Shaping a nanobody against a Scomber S100-A13-like protein

A lone tyrosine sits in the loop that begins the S100-A13-like protein of Scomber. The site addressed here runs from that loop along the adjoining helix to a pair of asparagines beyond it.

The target sequence is: MSKYSDLEVAINTLVSEFHEAANNEPTMNATQFQTMISNQLPAFAKVLQSQAGLDQLMQTMDIEDRQNISFQNFWTLINERAVQLFDSSHGDKTTRCTCLLQ

The binder, a nanobody, starts as: QVQLQESGGGLVQAGGSLRLSCAASGRTYSTNTVGWFRQAPGKEREFVAAIFWYVGSTYDADSVKGRFAISRDNAKNTVYLQMNSLKPEDTAVYYCAAGRITSRGTTAEEYAYWGQGTQVTVSS

Structure prediction before any mutation:
Amino acid sequence: MSKYSDLEVAINTLVSEFHEAANNEPTMNATQFQTMISNQLPAFAKVLQSQAGLDQLMQTMDIEDRQNISFQNFWTLINERAVQLFDSSHGDKTTRCTCLLQ
Amino acid sequence: QVQLQESGGGLVQAGGSLRLSCAASGRTYSTNTVGWFRQAPGKEREFVAAIFWYVGSTYDADSVKGRFAISRDNAKNTVYLQMNSLKPEDTAVYYCAAGRITSRGTTAEEYAYWGQGTQVTVSS
Repeated sequence: MSKYSDLEVAINTLVSEFHEAANNEPTMNATQFQTMISNQLPAFAKVLQSQAGLDQLMQTMDIEDRQNISFQNFWTLINERAVQLFDSSHGDKTTRCTCLLQ
Repeated sequence: QVQLQESGGGLVQAGGSLRLSCAASGRTYSTNTVGWFRQAPGKEREFVAAIFWYVGSTYDADSVKGRFAISRDNAKNTVYLQMNSLKPEDTAVYYCAAGRITSRGTTAEEYAYWGQGTQVTVSS
């Protein structure tokens, strides 16, 4: 009860980063999203430098409205990156999450 | 710019209870953790308890475990410290602090914003 875990810290941080980037609004716009990702997830920075890369990223994240990017959209990105890192650490050749990063 | 205001301090007999409040205003979403610290005369500022705002998990110092409970009211942007079974050793100025914490949140240097403090005095 009196001690939080590393997972609780991680979840608190993820939620906090979204609120910060969105200026506490329920969604963030494309500019806020690009800024947050460029600062916090540098592996995606190159993808975000081209319109084709941005379009592909938005499609992969199931973003329907680029001016209203939700926490669920953000979580989709985090989840795909986490799976990719896990697979790489085990030498797994999965095809599920390969479209955006090496 | 986050402003924190403590209230609820005072004089209480040993064994008694007090509830401290910390009301936050301003750009509160720039922080994700609220903590309570205390400082007795001649001593260094000491961690008391913290709550992670979004996940709701809490952490208490060993010296107050089982006696103090930190909680929150999201609608009021307010954090509480319920202090039970008070001892003369709990006498101190109690400070509310807020910060963006990515670790344990038990050191004062992790917190960017501080209230002015509220005095708690426990008589024997």

All structures, and all verdicts on whether a mutation strengthens, weakens or maintains binding, are computed rather than measured. Residues are numbered sequentially along each chain, not by an antibody scheme.

Of the binder's three recognition loops, CDR1 lies toward the far end of the helix, CDR2 covers the opening loop and much of the helix, and CDR3 runs alongside. Each mutant is made from, and compared with, the best design so far.

What do Y29D and S30N do in CDR1, where binder Y29 rests against target H19, N23 and N24, and binder S30 grazes target E20?

Prediction: The pair is predicted to be deleterious and is dropped. No reliable bound arrangement emerges, so the new contacts are unknown. Losing the ring's broad packing surface is one possible cause.

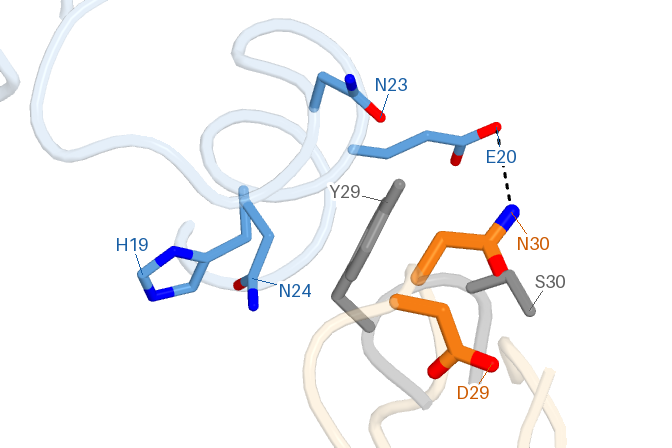
Y29D and S30N are shown with old side chains gray, new ones orange, and target H19, E20, N23 and N24 blue. Only one of the repeated predictions is pictured each time, with dashes for its possible hydrogen bonds; only those that persist from model to model count as bonds in the text.

What if that same tyrosine is changed by Y29N, together with N32T? Binder N32 hydrogen-bonds to target S16 and, through its backbone, to target N12.

Prediction: This mutant is also expected to be deleterious, and its position on the target is uncertain. Either the missing ring or threonine's shorter polar reach could be responsible.

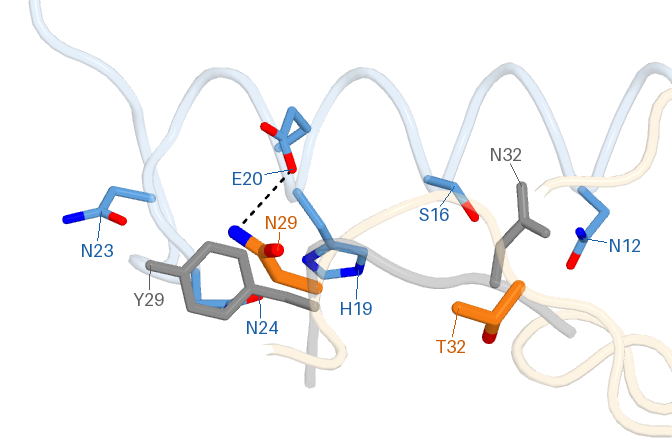
Y29N and N32T appear with target N12, S16, H19 and N23.

How do N32Y, Y59F and R104Y fare together? Binder N32 bonds to target N12 and S16, binder Y59 lies against target S2, K3 and Y4, and binder R104 makes a backbone hydrogen bond to target Y4 near the like-charged K3.

Prediction: The combination is predicted to be deleterious. The complex cannot be modelled with confidence, and any relief of charge repulsion is apparently outweighed.

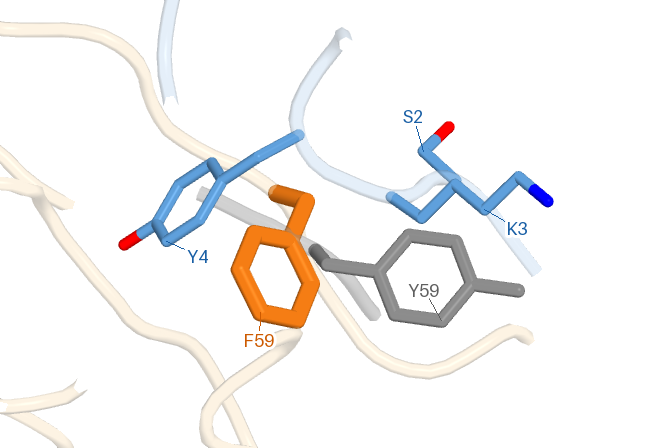
Y59F is shown beside target S2, K3 and Y4.

What follows from T58V in CDR2, where the binder's backbone hydrogen-bonds to that of target K3?

Prediction: The computed effect is neutral, so the starting design stays. Valine keeps the bond and adds packing against target S2. A link between main chains plausibly depends little on the side chain.

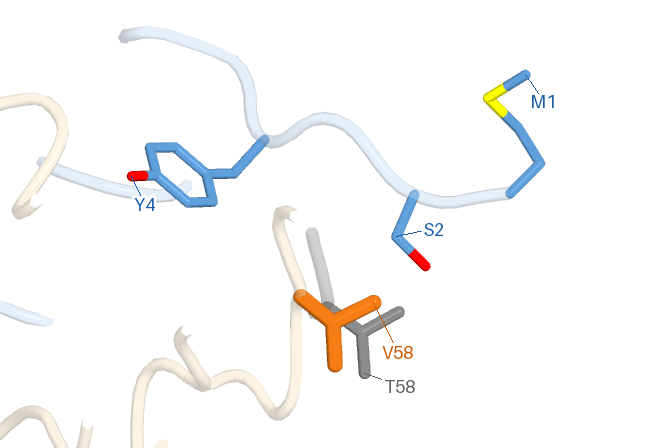
T58V is shown with target M1, S2 and Y4.

What about Y59T with S103T? Binder Y59 covers target S2, K3 and Y4, while S103 in CDR3 only brushes target Y4 and V9.

Prediction: This pair is predicted to be beneficial and gives the best design so far. Binder T59 hydrogen-bonds to the backbone of target S2 and still meets Y4, while binder T103 skims target V9. Binder R104 gains a salt bridge to target D6 and a bond to the Y4 backbone, and binder S57 now presses against target E8. The added polar contacts may explain the gain, though neither mutation is tested alone.

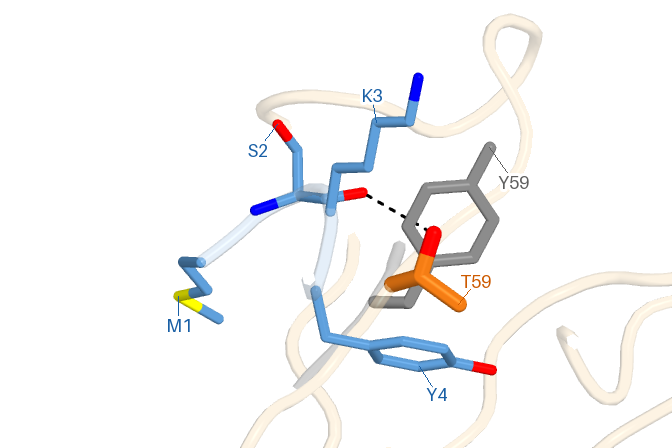
Y59T appears beside target M1, S2, K3 and Y4.

How does the site respond to Y29E and T102D? Binder Y29 leans on target H19, N23 and N24, and T102 in CDR3 lightly touches target V9 and T13.

Prediction: A strongly deleterious effect is predicted, with no dependable placement of the binder. Ring loss may contribute, as may the cost of bringing a charge near the target's nonpolar V9.

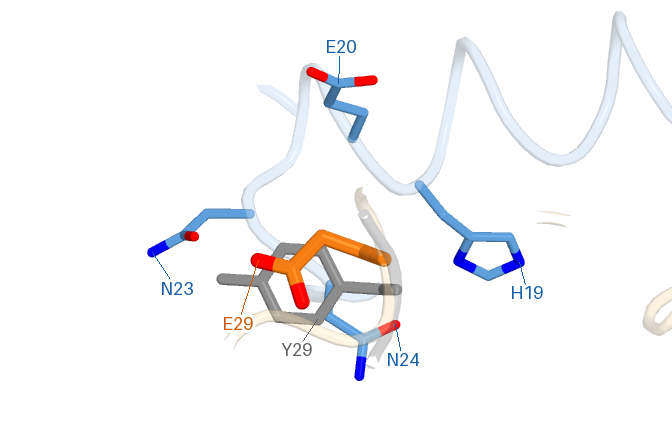
Y29E is shown with target H19, E20, N23 and N24.

What comes of combining Y29G, N32P and V55I? Binder Y29 meets the target's H19 patch, binder N32 bonds to target N12 and S16, and V55 in CDR2 sits against target E8 and N12.

Prediction: The mutant is predicted to be strongly deleterious, and its contacts are unresolved. Glycine removes a side chain and proline removes a backbone hydrogen-bond donor, so CDR1 may be disturbed. The part played by V55I is unknown.

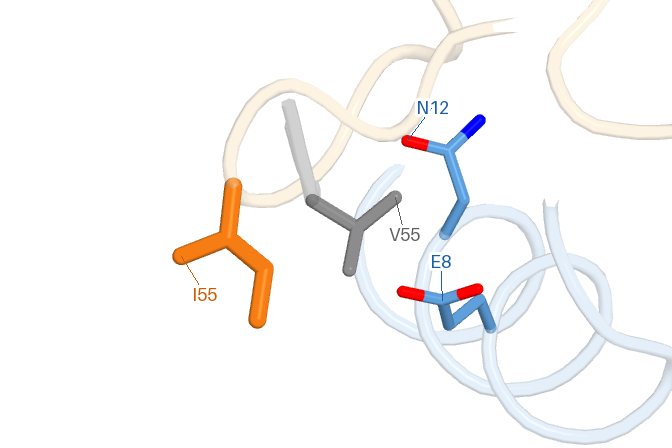
V55I is shown near target E8 and N12, with the mutant laid onto the earlier design's pose.

What does Y54D do alone? This CDR2 tyrosine lies across target N12, V15, S16 and H19, and its backbone bonds to N12.

Prediction: It is computed to be strongly deleterious, leaving no convincing complex. The ring spans successive helical turns, and a short, charged aspartate probably cannot cover that surface, particularly the target's nonpolar V15.

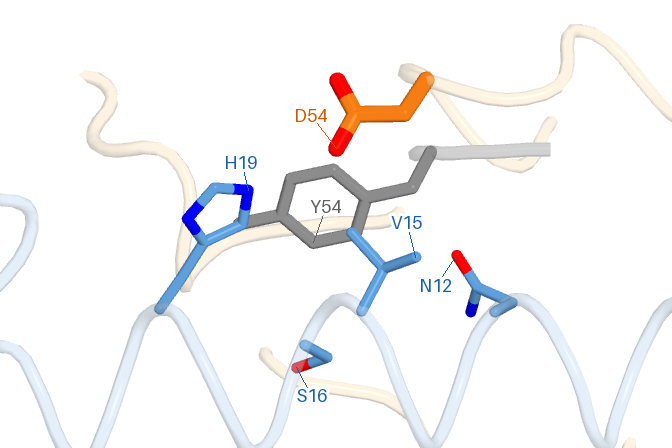
Y54D appears with target N12, V15, S16 and H19.

What happens with F52L, T59Y and I101V? Binder F52 contacts target Y4, V9 and N12, binder T59 meets target S2 and Y4, and binder I101 just reaches target T13.

Prediction: Together they are predicted to be strongly beneficial, and all are carried forward. Binder L52 keeps the old contacts and adds target E8. The restored Y59 gives up the bond to target S2 and lies against K3 and Y4, while the backbone of binder V101 bonds to target T13. Elsewhere, binder V55 reaches target I11 and binder T58 pairs with the backbone of target Y4, though binder S57 loses its packing on target E8. Smaller side chains at 52 and 101 may let the loops settle closer, but the credit belongs to the set.

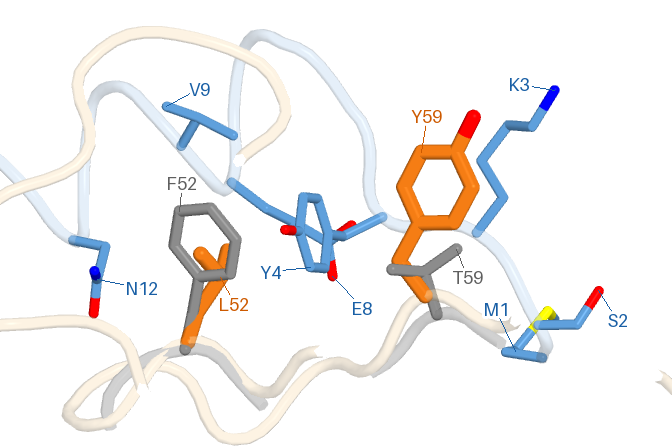
F52L and T59Y are shown with target K3, Y4, E8, V9 and N12.

How do L52F, S57T and T103S compare? Binder L52 nestles among target Y4, E8, V9 and N12, binder S57 touches target Y4 and hydrogen-bonds to E8, and binder T103 grazes target V9.

Prediction: The expected effect is strongly deleterious, with no trustworthy bound structure. Extra bulk at 52 and 57 could crowd target Y4 and E8, although T103S may also contribute.

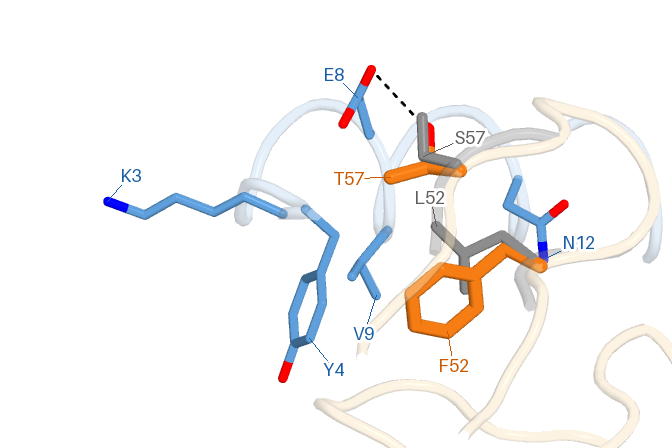
L52F and S57T appear with target Y4, E8, V9 and N12.

What is the effect of T58Y, where the binder's main chain now pairs with target K3 and Y4?

Prediction: The mutation is predicted to be neutral and is not kept. Tyrosine preserves the pairing and rests against target S2. As with valine, the backbone seems to do the work.

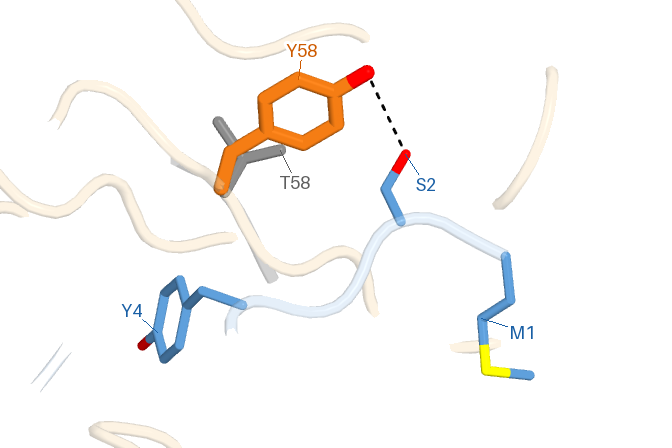
T58Y is shown beside target M1, S2 and Y4.

What do S30R, S57Y and R104Q bring? Binder S30 brushes target E20, binder S57 touches target Y4 and bonds to E8, and binder R104 bonds to target Y4 and forms a salt bridge with D6.

Prediction: This set is predicted to be strongly deleterious. Binder R30 remains peripheral, and Y57 lies against target Y4 and E8 without the hydrogen bond. Binder Q104 keeps its backbone bond to target Y4 but loses the bridge. Target E20 switches its salt bridge from binder R27 to R100, binder R27 also releases target N23, and binder V55 leaves target E8. The lost polar contacts are a likely cost.

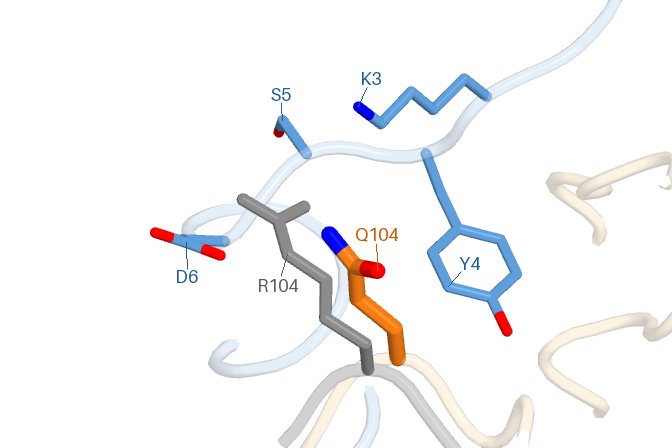
R104Q appears with target K3, Y4, S5 and D6.

And S57N by itself, replacing the binder serine that touches target Y4 and bonds to E8?

Prediction: The modelled effect is strongly deleterious. Asparagine still bonds to target E8 and packs against it and Y4, so local contacts do not explain the result. Farther away, the binder loses R104's bridge to target D6, D60's backbone bond to target S2 and Y29's contact with target E20. The larger side chain may shift how the whole binder sits.

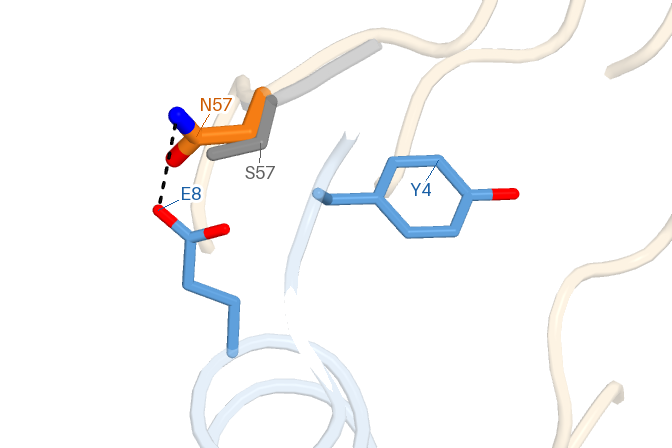
S57N is shown with target Y4 and E8.

What does V55Y change? Binder V55 contacts target E8, I11 and N12, and its backbone bonds to N12.

Prediction: Tyrosine is predicted to be beneficial, making this the best design so far. It keeps the backbone bond and the packing against target E8 and I11, though not against N12. With no new partner, the contacts offer no clear explanation, but the ring may cover the target's nonpolar I11 more fully.

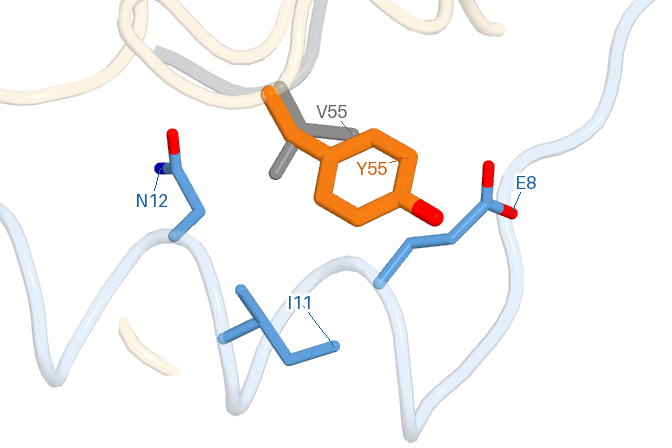
V55Y appears beside target E8, I11 and N12.

How do Y59P and R104S turn out? Binder Y59 rests on target K3 and Y4, while binder R104 bonds to target Y4 and pairs with the charge of D6.

Prediction: They are predicted to be strongly deleterious, and the binder cannot be placed reliably. Serine cannot form the salt bridge, and proline may distort the CDR2 backbone that runs beside the target's opening loop.

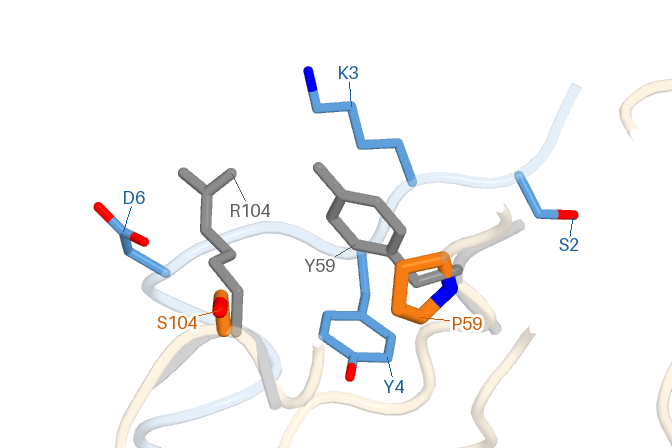
R104S and Y59P are shown near target S2, K3, Y4 and D6, with the mutant laid onto the earlier design's pose.

What results from S30N with N32Y? Binder S30 skims target E20, and binder N32 hydrogen-bonds to target N12 and S16.

Prediction: A strongly deleterious outcome is computed, without a credible complex to inspect. Tyrosine may fit poorly where asparagine meets the helix, though the two mutations cannot be separated.

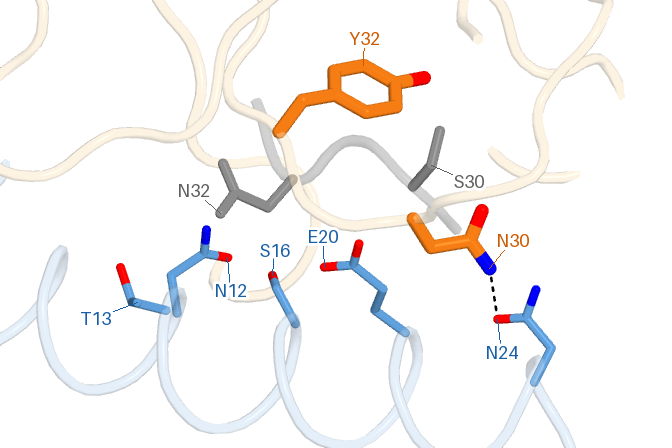
N32Y and S30N appear with target N12, T13, S16 and E20.

What about Y29H, at the binder position that leans on target H19, N23 and N24?

Prediction: Histidine is predicted to be neutral, so tyrosine stays. It packs against target N23 and N24 and hydrogen-bonds to N23, but no longer meets H19, and binder R100 loses its bond to target S16. A smaller polar ring appears to make an even trade.

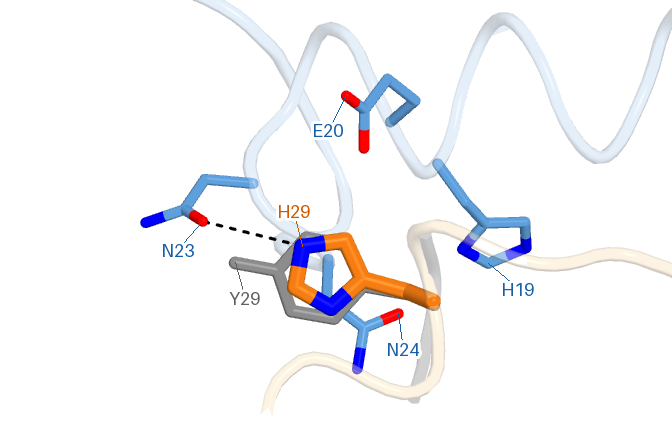
Y29H is shown with target H19, E20, N23 and N24.

The best design overall carries F52L, V55Y, I101V and S103T. Together they are predicted to be strongly beneficial relative to the start, and the interface is modelled with confidence.

Its sequence is: QVQLQESGGGLVQAGGSLRLSCAASGRTYSTNTVGWFRQAPGKEREFVAAILWYYGSTYDADSVKGRFAISRDNAKNTVYLQMNSLKPEDTAVYYCAAGRVTTRGTTAEEYAYWGQGTQVTVSS

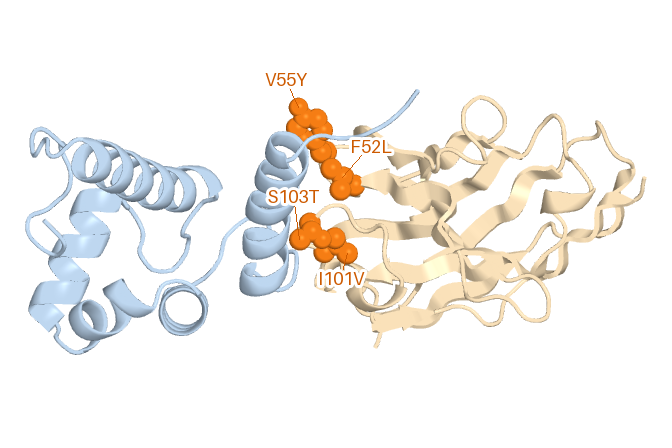
The whole final complex is shown with the target pale blue, the binder pale orange, and side chains that differ from the start as orange spheres.

What, then, does this target want from a binder? Along the helix, the predictions favor tyrosines at binder positions 54 and 55, the first over target V15 and H19 and the second over E8 and I11. They favor leucine at 52, valine at 101 and threonine at 103, each supported only in combination. Beside the target's opening loop, they favor a small serine at binder position 57, bonded to target E8, and an arginine at 104 that reaches target D6. Binder position 58 pairs through its backbone and accepts threonine, valine or tyrosine, while both tyrosine and threonine at 59 appear in improved designs.

Toward the other end, the predictions favor a ring at binder position 29, either tyrosine or histidine, and asparagine at 32 facing target N12 and S16. Binder R27 and R100 pair with target E20 and E17 in the model, but neither is varied. The clearest things to avoid are aspartate at binder position 54 and enlarging the serine at 57, even to asparagine. Mutants that remove the ring at 29, replace N32 or R104, or put proline at 59 are also predicted to be deleterious, though always alongside other mutations.